The binder, a nanobody, covered a mostly helical patch and its neighbouring loops on the transcriptional regulatory protein DegU from Bacteroidota. All the structures, contacts and outcomes here came from computational prediction, and none was measured in a lab.

Target sequence: MHKIKILMIEDRKIMRDTIKILLKKTNEIEIVSEADNGEEGLERAIETSADVILLDINLPFMNGFEVAEKVLKINPDKKVLVYSIHNSEYYVAKMFNLGVKGYALKDDSFDFLVEAIKAVYKGKTIISNQIEFKHIRKENLLQIPLQV

Starting nanobody: QVQLQESGGGLVQAGGSLRLSCAASGGDFDFGIMAWFRQAPGKAREFAAGILLIGDSADYEDSVKGRFTISRDNAKNTMYLQMNSLKPEDTAVYYCAAISLQNILLDSLGKYADYWGKGTQVTVSS

Predicted complex (target, then binder):
């Protein structure tokens, strides 16, 4: 059985361990690499053979916007799913402009995280339903091309 | 209603030890994470230690690593904080906090919890 392979970039050990345990129970998704800061996260994201990069924004040394920007400049085909506490349409827009494929919130259900990982793996885009788009049209985010 | 009750605080000389307890009661609950926070006079409340209840993973703030040990007893719904080699700067009100399984993935152990205790005072004299 082929499992979706994840590189997880998250600075809190207890959070990393929680995500690993919960994803292991799915039998569909496994964490194959981890980083606890943005600088190591960037190095691993460039080298990784993981299918999806699960990326937090709040990281020491290099934040998730910088990690996403640098990874996707080197390889625009990397599949990045942001997993954040930040419920902001502007953060979503900034990430999608960098070429990120998904944006999930940490207060979304665990089932939604699994759905988001699968969607991004399949080449689809996904955004948490909890994000209210008051000033930015969601459809425009889905049509923003990557800059090379 | 879920209630968290801290105990074990008190006055201790520098270099001494204390063991804090946090007992959970009231209603049915299924915690994913339990943690200790502390608030020194004039400072913000800060994370000290946490434990993942669906495994044995623990995490500590750097200033307490090697001196504090978090543990739990599932049969009693009780979490413990063993504090050794106490320093005057450990003086604070210590709060028990818990995050339910539904909210376990919130990246806010420093800021978010579903439940908070009322706190227990720890005073370390020089």

Numbering runs sequentially along each chain, with no antibody scheme. At the start, the binder's CDR2 residues L52, I54 and S57 lay along the target helix between K13 and L22. CDR3 met the same helix through I104, L105 and L109, and also reached target Y83, D107 and F110. Each design was built on and compared with the parent, meaning the best design up to that point.

The first design was S57Y+D107E. Binder S57 had hydrogen-bonded to target K13 and D17, while binder D107 had grazed target R12, M15, I85 and K106. The result was a much poorer predicted binder that could not be placed reliably. Tyrosine may have been too big to keep serine's hydrogen bonds, and glutamate may have carried the charge too far out.

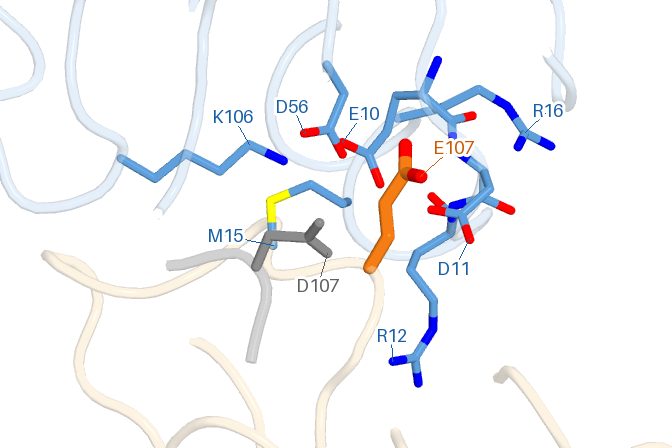
D107E laid onto the parent's pose, with the old side chain gray, the new one orange, and target residues including R12, M15 and K106 blue. The close-ups each come from a single predicted structure, whose polar contacts are dashed; some don't hold up in repeat predictions, and the text doesn't count them.

L52R+I54L changed two CDR2 residues that had rested on the target helix, L52 against I14, D17 and T18, and I54 against I21 and L22. Predicted binding was far poorer, and no dependable pose emerged. Arginine probably fitted badly on this partly hydrophobic surface despite the nearby acid, though the change of branching at 54 could also have contributed.

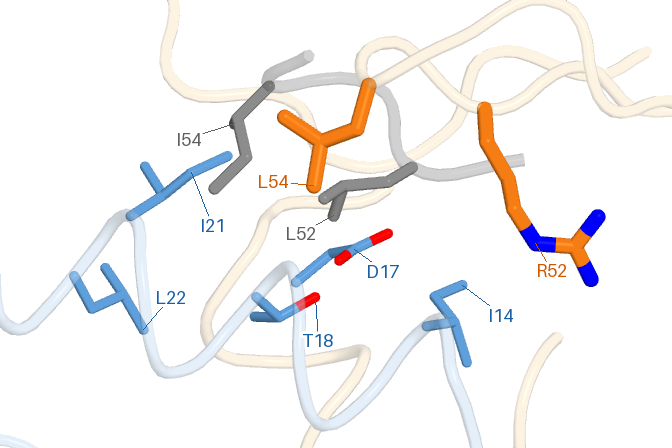
L52R+I54L beside target I14, D17, T18, I21 and L22.

In A58P+G110N, both original residues had been peripheral, with A58 brushing target K13 and G110 brushing target R12. This was a much poorer predicted binder, with an uncertain placement. Such faint contacts hardly explained the loss. Proline, which restricts the backbone and lacks an amide hydrogen, may have distorted CDR2.

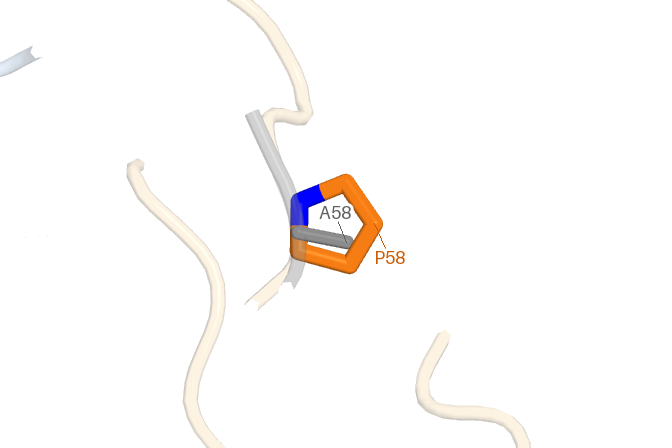
A58P, with no target residue near enough to be drawn.

A58P+L109V paired the same proline with a substitution at binder L109, which had leaned on target I14. Again the design was a far poorer predicted binder without a settled pose. The shared proline was the natural suspect, but it was never tried alone, and the shorter valine might also have fallen short of target I14.

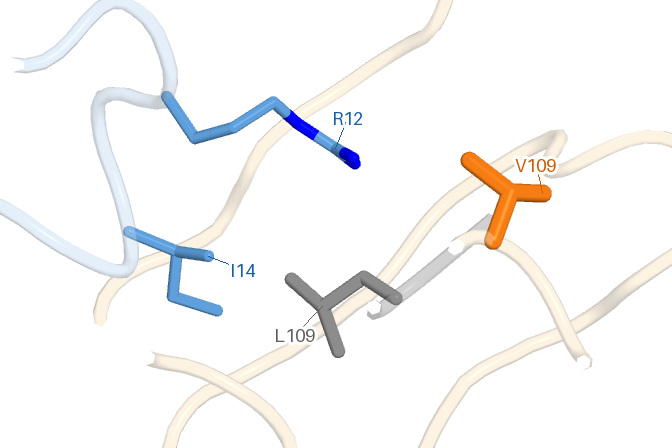
L109V superimposed on the parent's pose, near target R12 and I14.

Next came I54V+L105P. Binder I54 had covered target I21 and L22, and binder L105 had nestled among target T18, L22, Y83 and F110. The pair gave a poorer predicted binder whose contacts could not be assigned with confidence. Both substitutions removed hydrophobic bulk, and proline may also have bent CDR3.

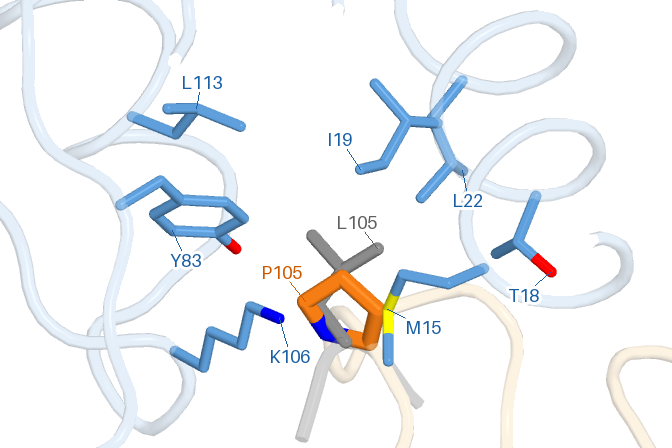
L105P among target residues including T18, I19, L22 and Y83.

L106K+S108D replaced a leucine that had lain against target D107 and a serine with no lasting target contact. It was a better predicted binder and became the parent. The new lysine only skimmed target I85, K106 and D107, and the aspartate found no steady partner. Elsewhere, binder L101 gained contact with target T18 as binder L52 lost it, and binder D107 settled against target M15. Lysine plausibly suited the acidic target loop better than leucine, although a shift in CDR3 could equally have mattered.

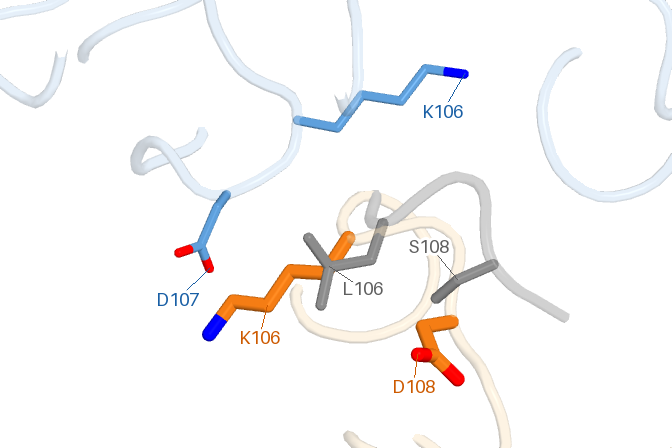
L106K+S108D near target K106 and D107.

S57T+G110Y followed, on a parent in which S57 hydrogen-bonded to target D17 and G110 had no consistent partner. This made a better predicted binder, and both substitutions were kept. Binder T57 preserved the hydrogen bond and added contact with target K13, while Y110 made no steady contact. Threonine's extra methyl group probably added packing without sacrificing the hydroxyl, but an indirect effect of the tyrosine remained possible.

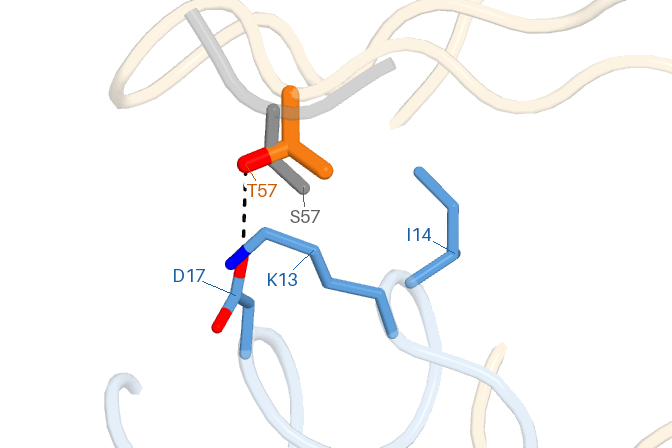
S57T with target K13, I14 and D17.

L105I+D107N altered two well-connected CDR3 residues. Binder L105 had touched target T18, I19, L22 and F110. Binder D107 had formed salt bridges with target R12 and K106 and rested against M15 and I85, though it also sat near the target acids E10 and D56. The design was a much poorer predicted binder. I105 kept target T18 and I19 and traded the others for M15, Y83 and K106, while N107 held no stable contact. Losing the salt bridges likely outweighed any relief from charge repulsion.

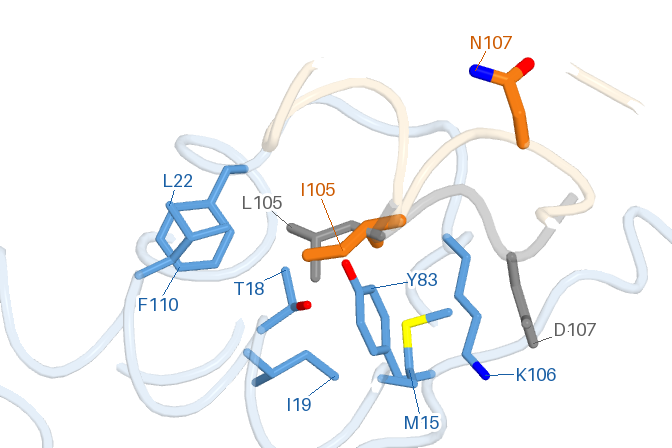
L105I+D107N with target residues including M15, T18, I19, Y83 and K106.

D59S+D107Q neutralized that same binder aspartate along with D59, which had paired with target R12 and touched target I14. A far poorer predicted binder resulted, with no trustworthy pose. Both acids had engaged target R12, so removing them together probably left this basic spot without a counter-charge.

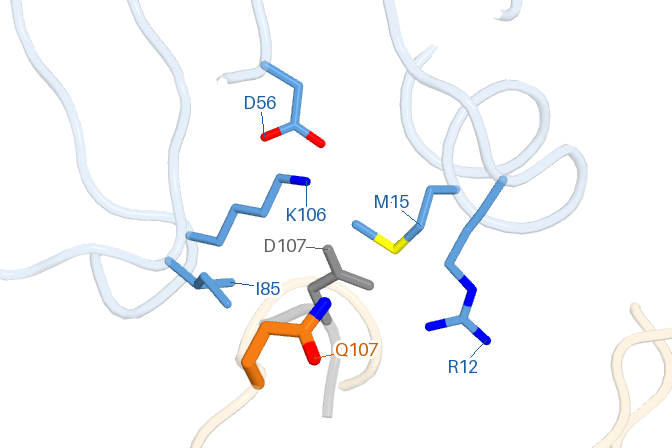
D107Q with target R12, M15, D56, I85 and K106.

I104V+K106R made two conservative substitutions, at an isoleucine that had touched target T18 and at the lysine that had skimmed target I85, K106 and D107. It came out as a poorer predicted binder. V104 kept its contact, binder L52 gained target I14, and R106 made a salt bridge and a backbone hydrogen bond with target D107. However, binder D107 lost its salt bridge and packing with target K106. The new ion pair may have come at the cost of a more useful one.

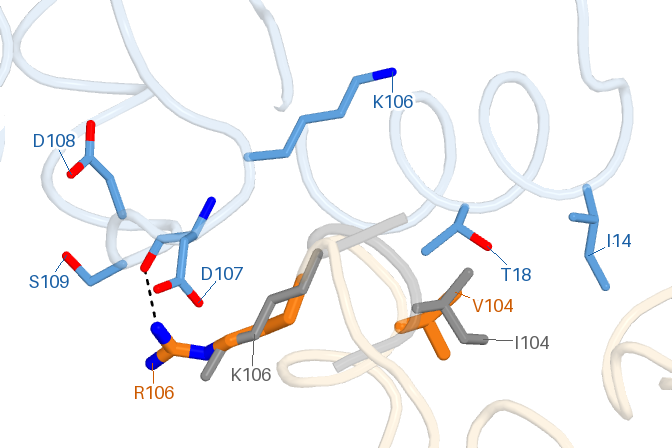
I104V+K106R with target residues including T18, K106, D107 and D108.

With I104E+L105Q, polar side chains replaced I104, which had rested on target T18, and L105, which had met target T18, I19, L22 and F110. Predicted binding was much poorer, and the nanobody had no well-defined position. Burying a charge and an amide against this largely nonpolar patch would probably have cost hydration with little in return.

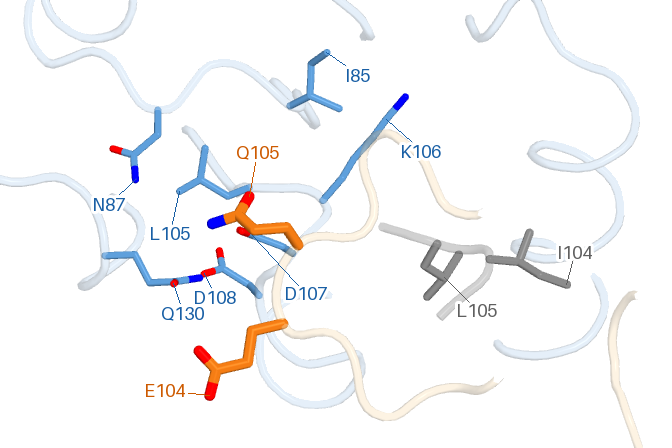
I104E+L105Q overlaid on the parent's pose, with target residues including I85, K106 and D107.

L52H+D107Q combined a substitution at binder L52, then touching target D17, with another removal of the acid that bridged target R12 and K106. This was a poorer predicted binder. H52 lay against target I14, and Q107 retained only target I85. Binder T57 lost its hold on target K13 and D17, and binder D59 left target I14. New contacts, including a salt bridge from binder D30 to target K25, suggested a shifted pose that did not make up for the losses.

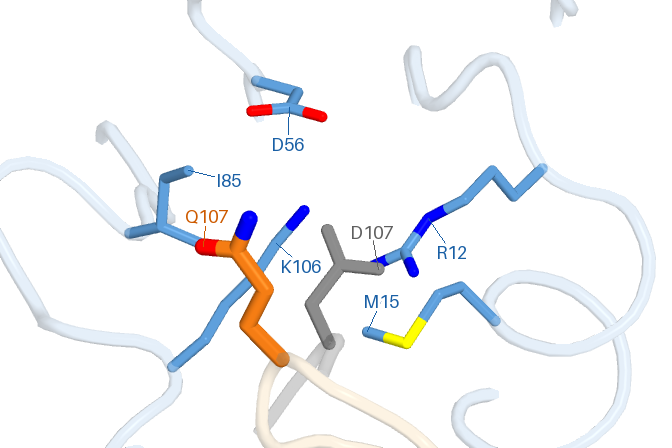
D107Q shown against target R12, M15, D56, I85 and K106.

I104V+L105V trimmed both aliphatic residues, the first over target T18 and the second against target T18, I19, L22 and F110. The design was a better predicted binder and took over as parent. The valines kept all those contacts, and binder L52 gained target I14. Smaller hydrophobic side chains may have let the loops seat more comfortably. Since I104V had also appeared in a poorer design, its effect seemed either small or dependent on its partner.

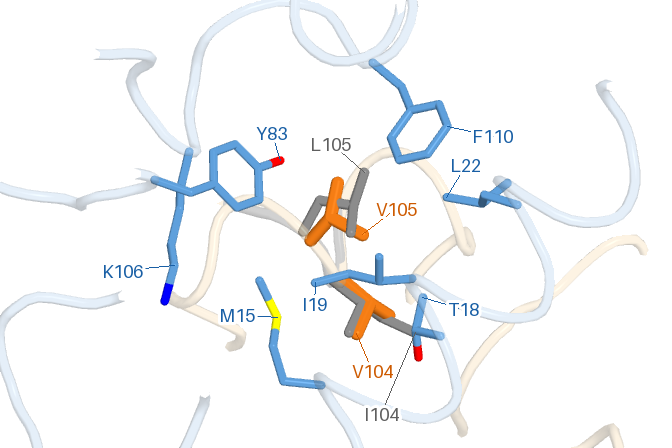
I104V+L105V facing target residues including T18, I19, L22 and F110.

In L52N+Y112I, the leucine had spanned target I14, D17 and I21, and the tyrosine had made only glancing contact with target D107. The outcome was a much poorer predicted binder that lacked a reliable pose. Asparagine, like arginine and histidine before it, probably matched the helix's hydrophobic residues less well than leucine. Losing the aromatic ring at 112 may also have unsettled CDR3.

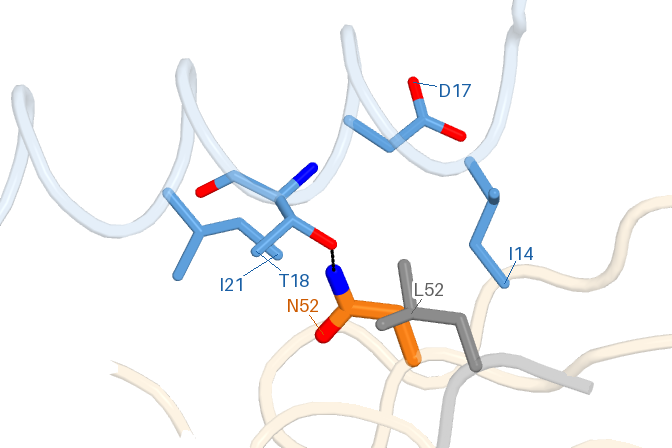
L52N next to target I14, D17, T18 and I21.

I33M+Q102E changed a CDR1 residue in contact with target I14 and a CDR3 glutamine at the fringe of target L22 and F110. It gave a better predicted binder, and both substitutions were carried forward. M33 stayed on target I14, while E102 made fuller contact with target L22 and F110. Binder L101 gained target I21, V105 exchanged target F110 for Y83, and binder D107 was no longer close to target E10 and D56. Glutamate formed no salt bridge, so the benefit may have come from repacking and reduced repulsion.

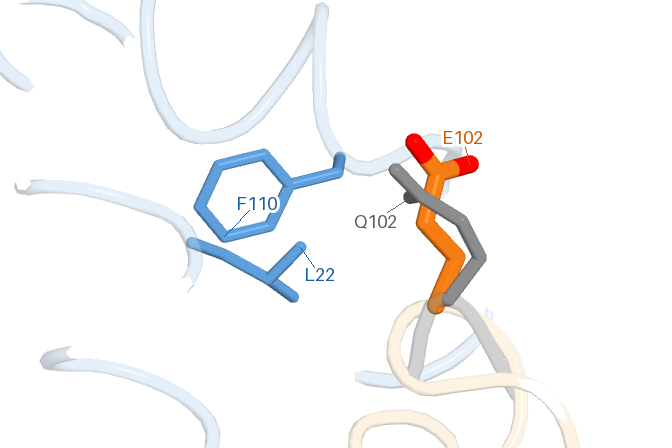
Q102E alongside target L22 and F110.

A58T+S100T involved two binder positions with no persistent target contact. It was about as good a predicted binder as the parent, which was retained. Neither threonine engaged the target, suggesting that these sites had room for a modest change but little to offer the interface.

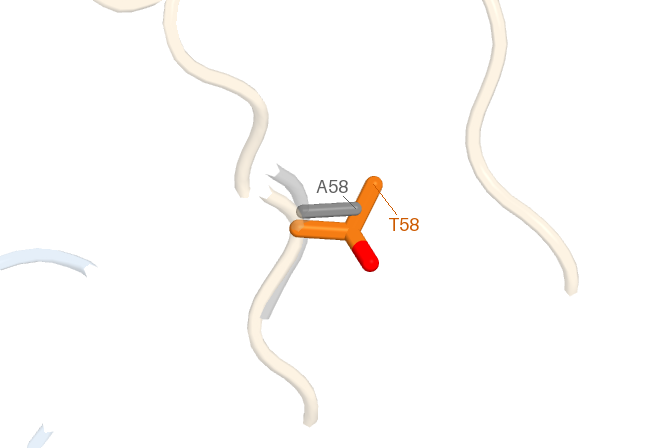
A58T, with no target residue within drawing distance.

T57L+E102F put larger hydrophobic groups in place of T57, which had touched target K13 and I14 and hydrogen-bonded to D17, and E102, which had lain across target L22 and F110. This was a far poorer predicted binder, and its placement was unresolved. Leucine could not supply threonine's side-chain hydrogen bond, and phenylalanine may have crowded its neighbours.

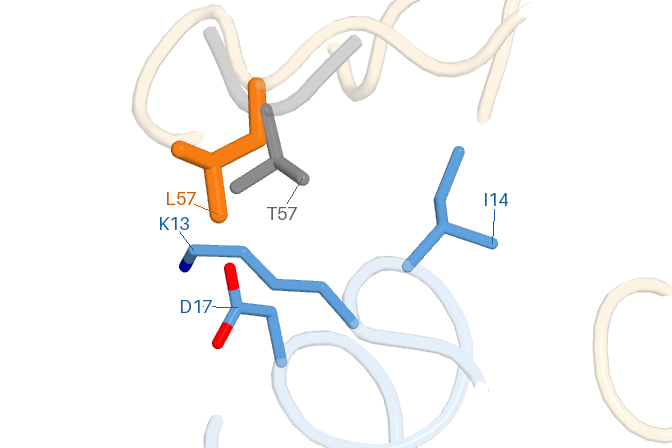
T57L placed on the parent's pose, near target K13, I14 and D17.

G50A+D59N added a methyl group at a glycine with no steady target contact and neutralized an aspartate that had rested on target I14. The pair made a poorer predicted binder. Both new residues only grazed target I14, and although binder V105 gained target L22, binder D107 lost its salt bridge to target K106. A small displacement in CDR2 may have spread to CDR3.

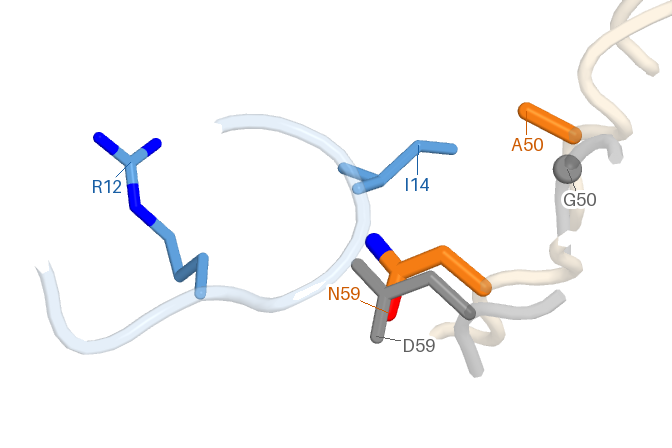
G50A+D59N near target R12 and I14.

The best design overall was therefore the one produced by I33M+Q102E. It carried I33M+S57T+Q102E+I104V+L105V+L106K+S108D+G110Y and was a far better predicted binder than the start, with a confidently modelled interface.

Final nanobody: QVQLQESGGGLVQAGGSLRLSCAASGGDFDFGMMAWFRQAPGKAREFAAGILLIGDTADYEDSVKGRFTISRDNAKNTMYLQMNSLKPEDTAVYYCAAISLENVVKDDLYKYADYWGKGTQVTVSS

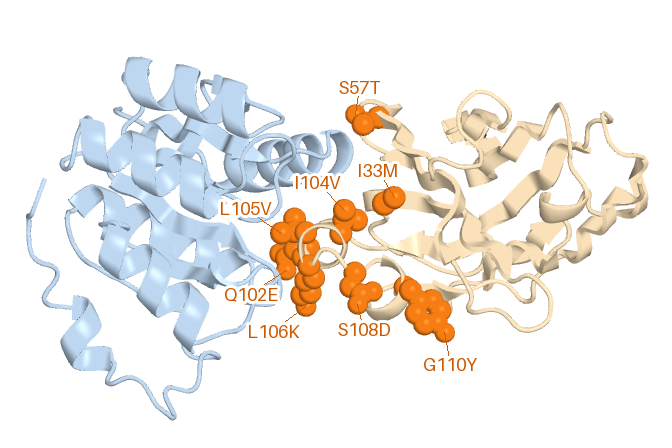
The whole final complex, with the target pale blue, the binder pale orange and the side chains that differ from the start as orange spheres.

For this target, the predictions favored hydrophobic cover along the helix, with binder M33 and L52 over target I14, I54 over target I21, and L101, V104 and V105 around target T18. Small aliphatic side chains did best at binder 104 and 105, with glutamate at 102 reaching target L22 and F110. Around that core, they favored a small hydroxyl residue at binder 57 for target D17, aspartate at 59, lysine at 106 beside target D107, and especially aspartate at binder 107 between target R12 and K106.

Because the substitutions came in pairs, these single-position preferences remain inferences. On that basis, the things to avoid in the binder were neutralizing or lengthening D107, neutralizing D59, polar replacements at 52, 104 or 105, bulky residues at 57, and proline at 58 or 105.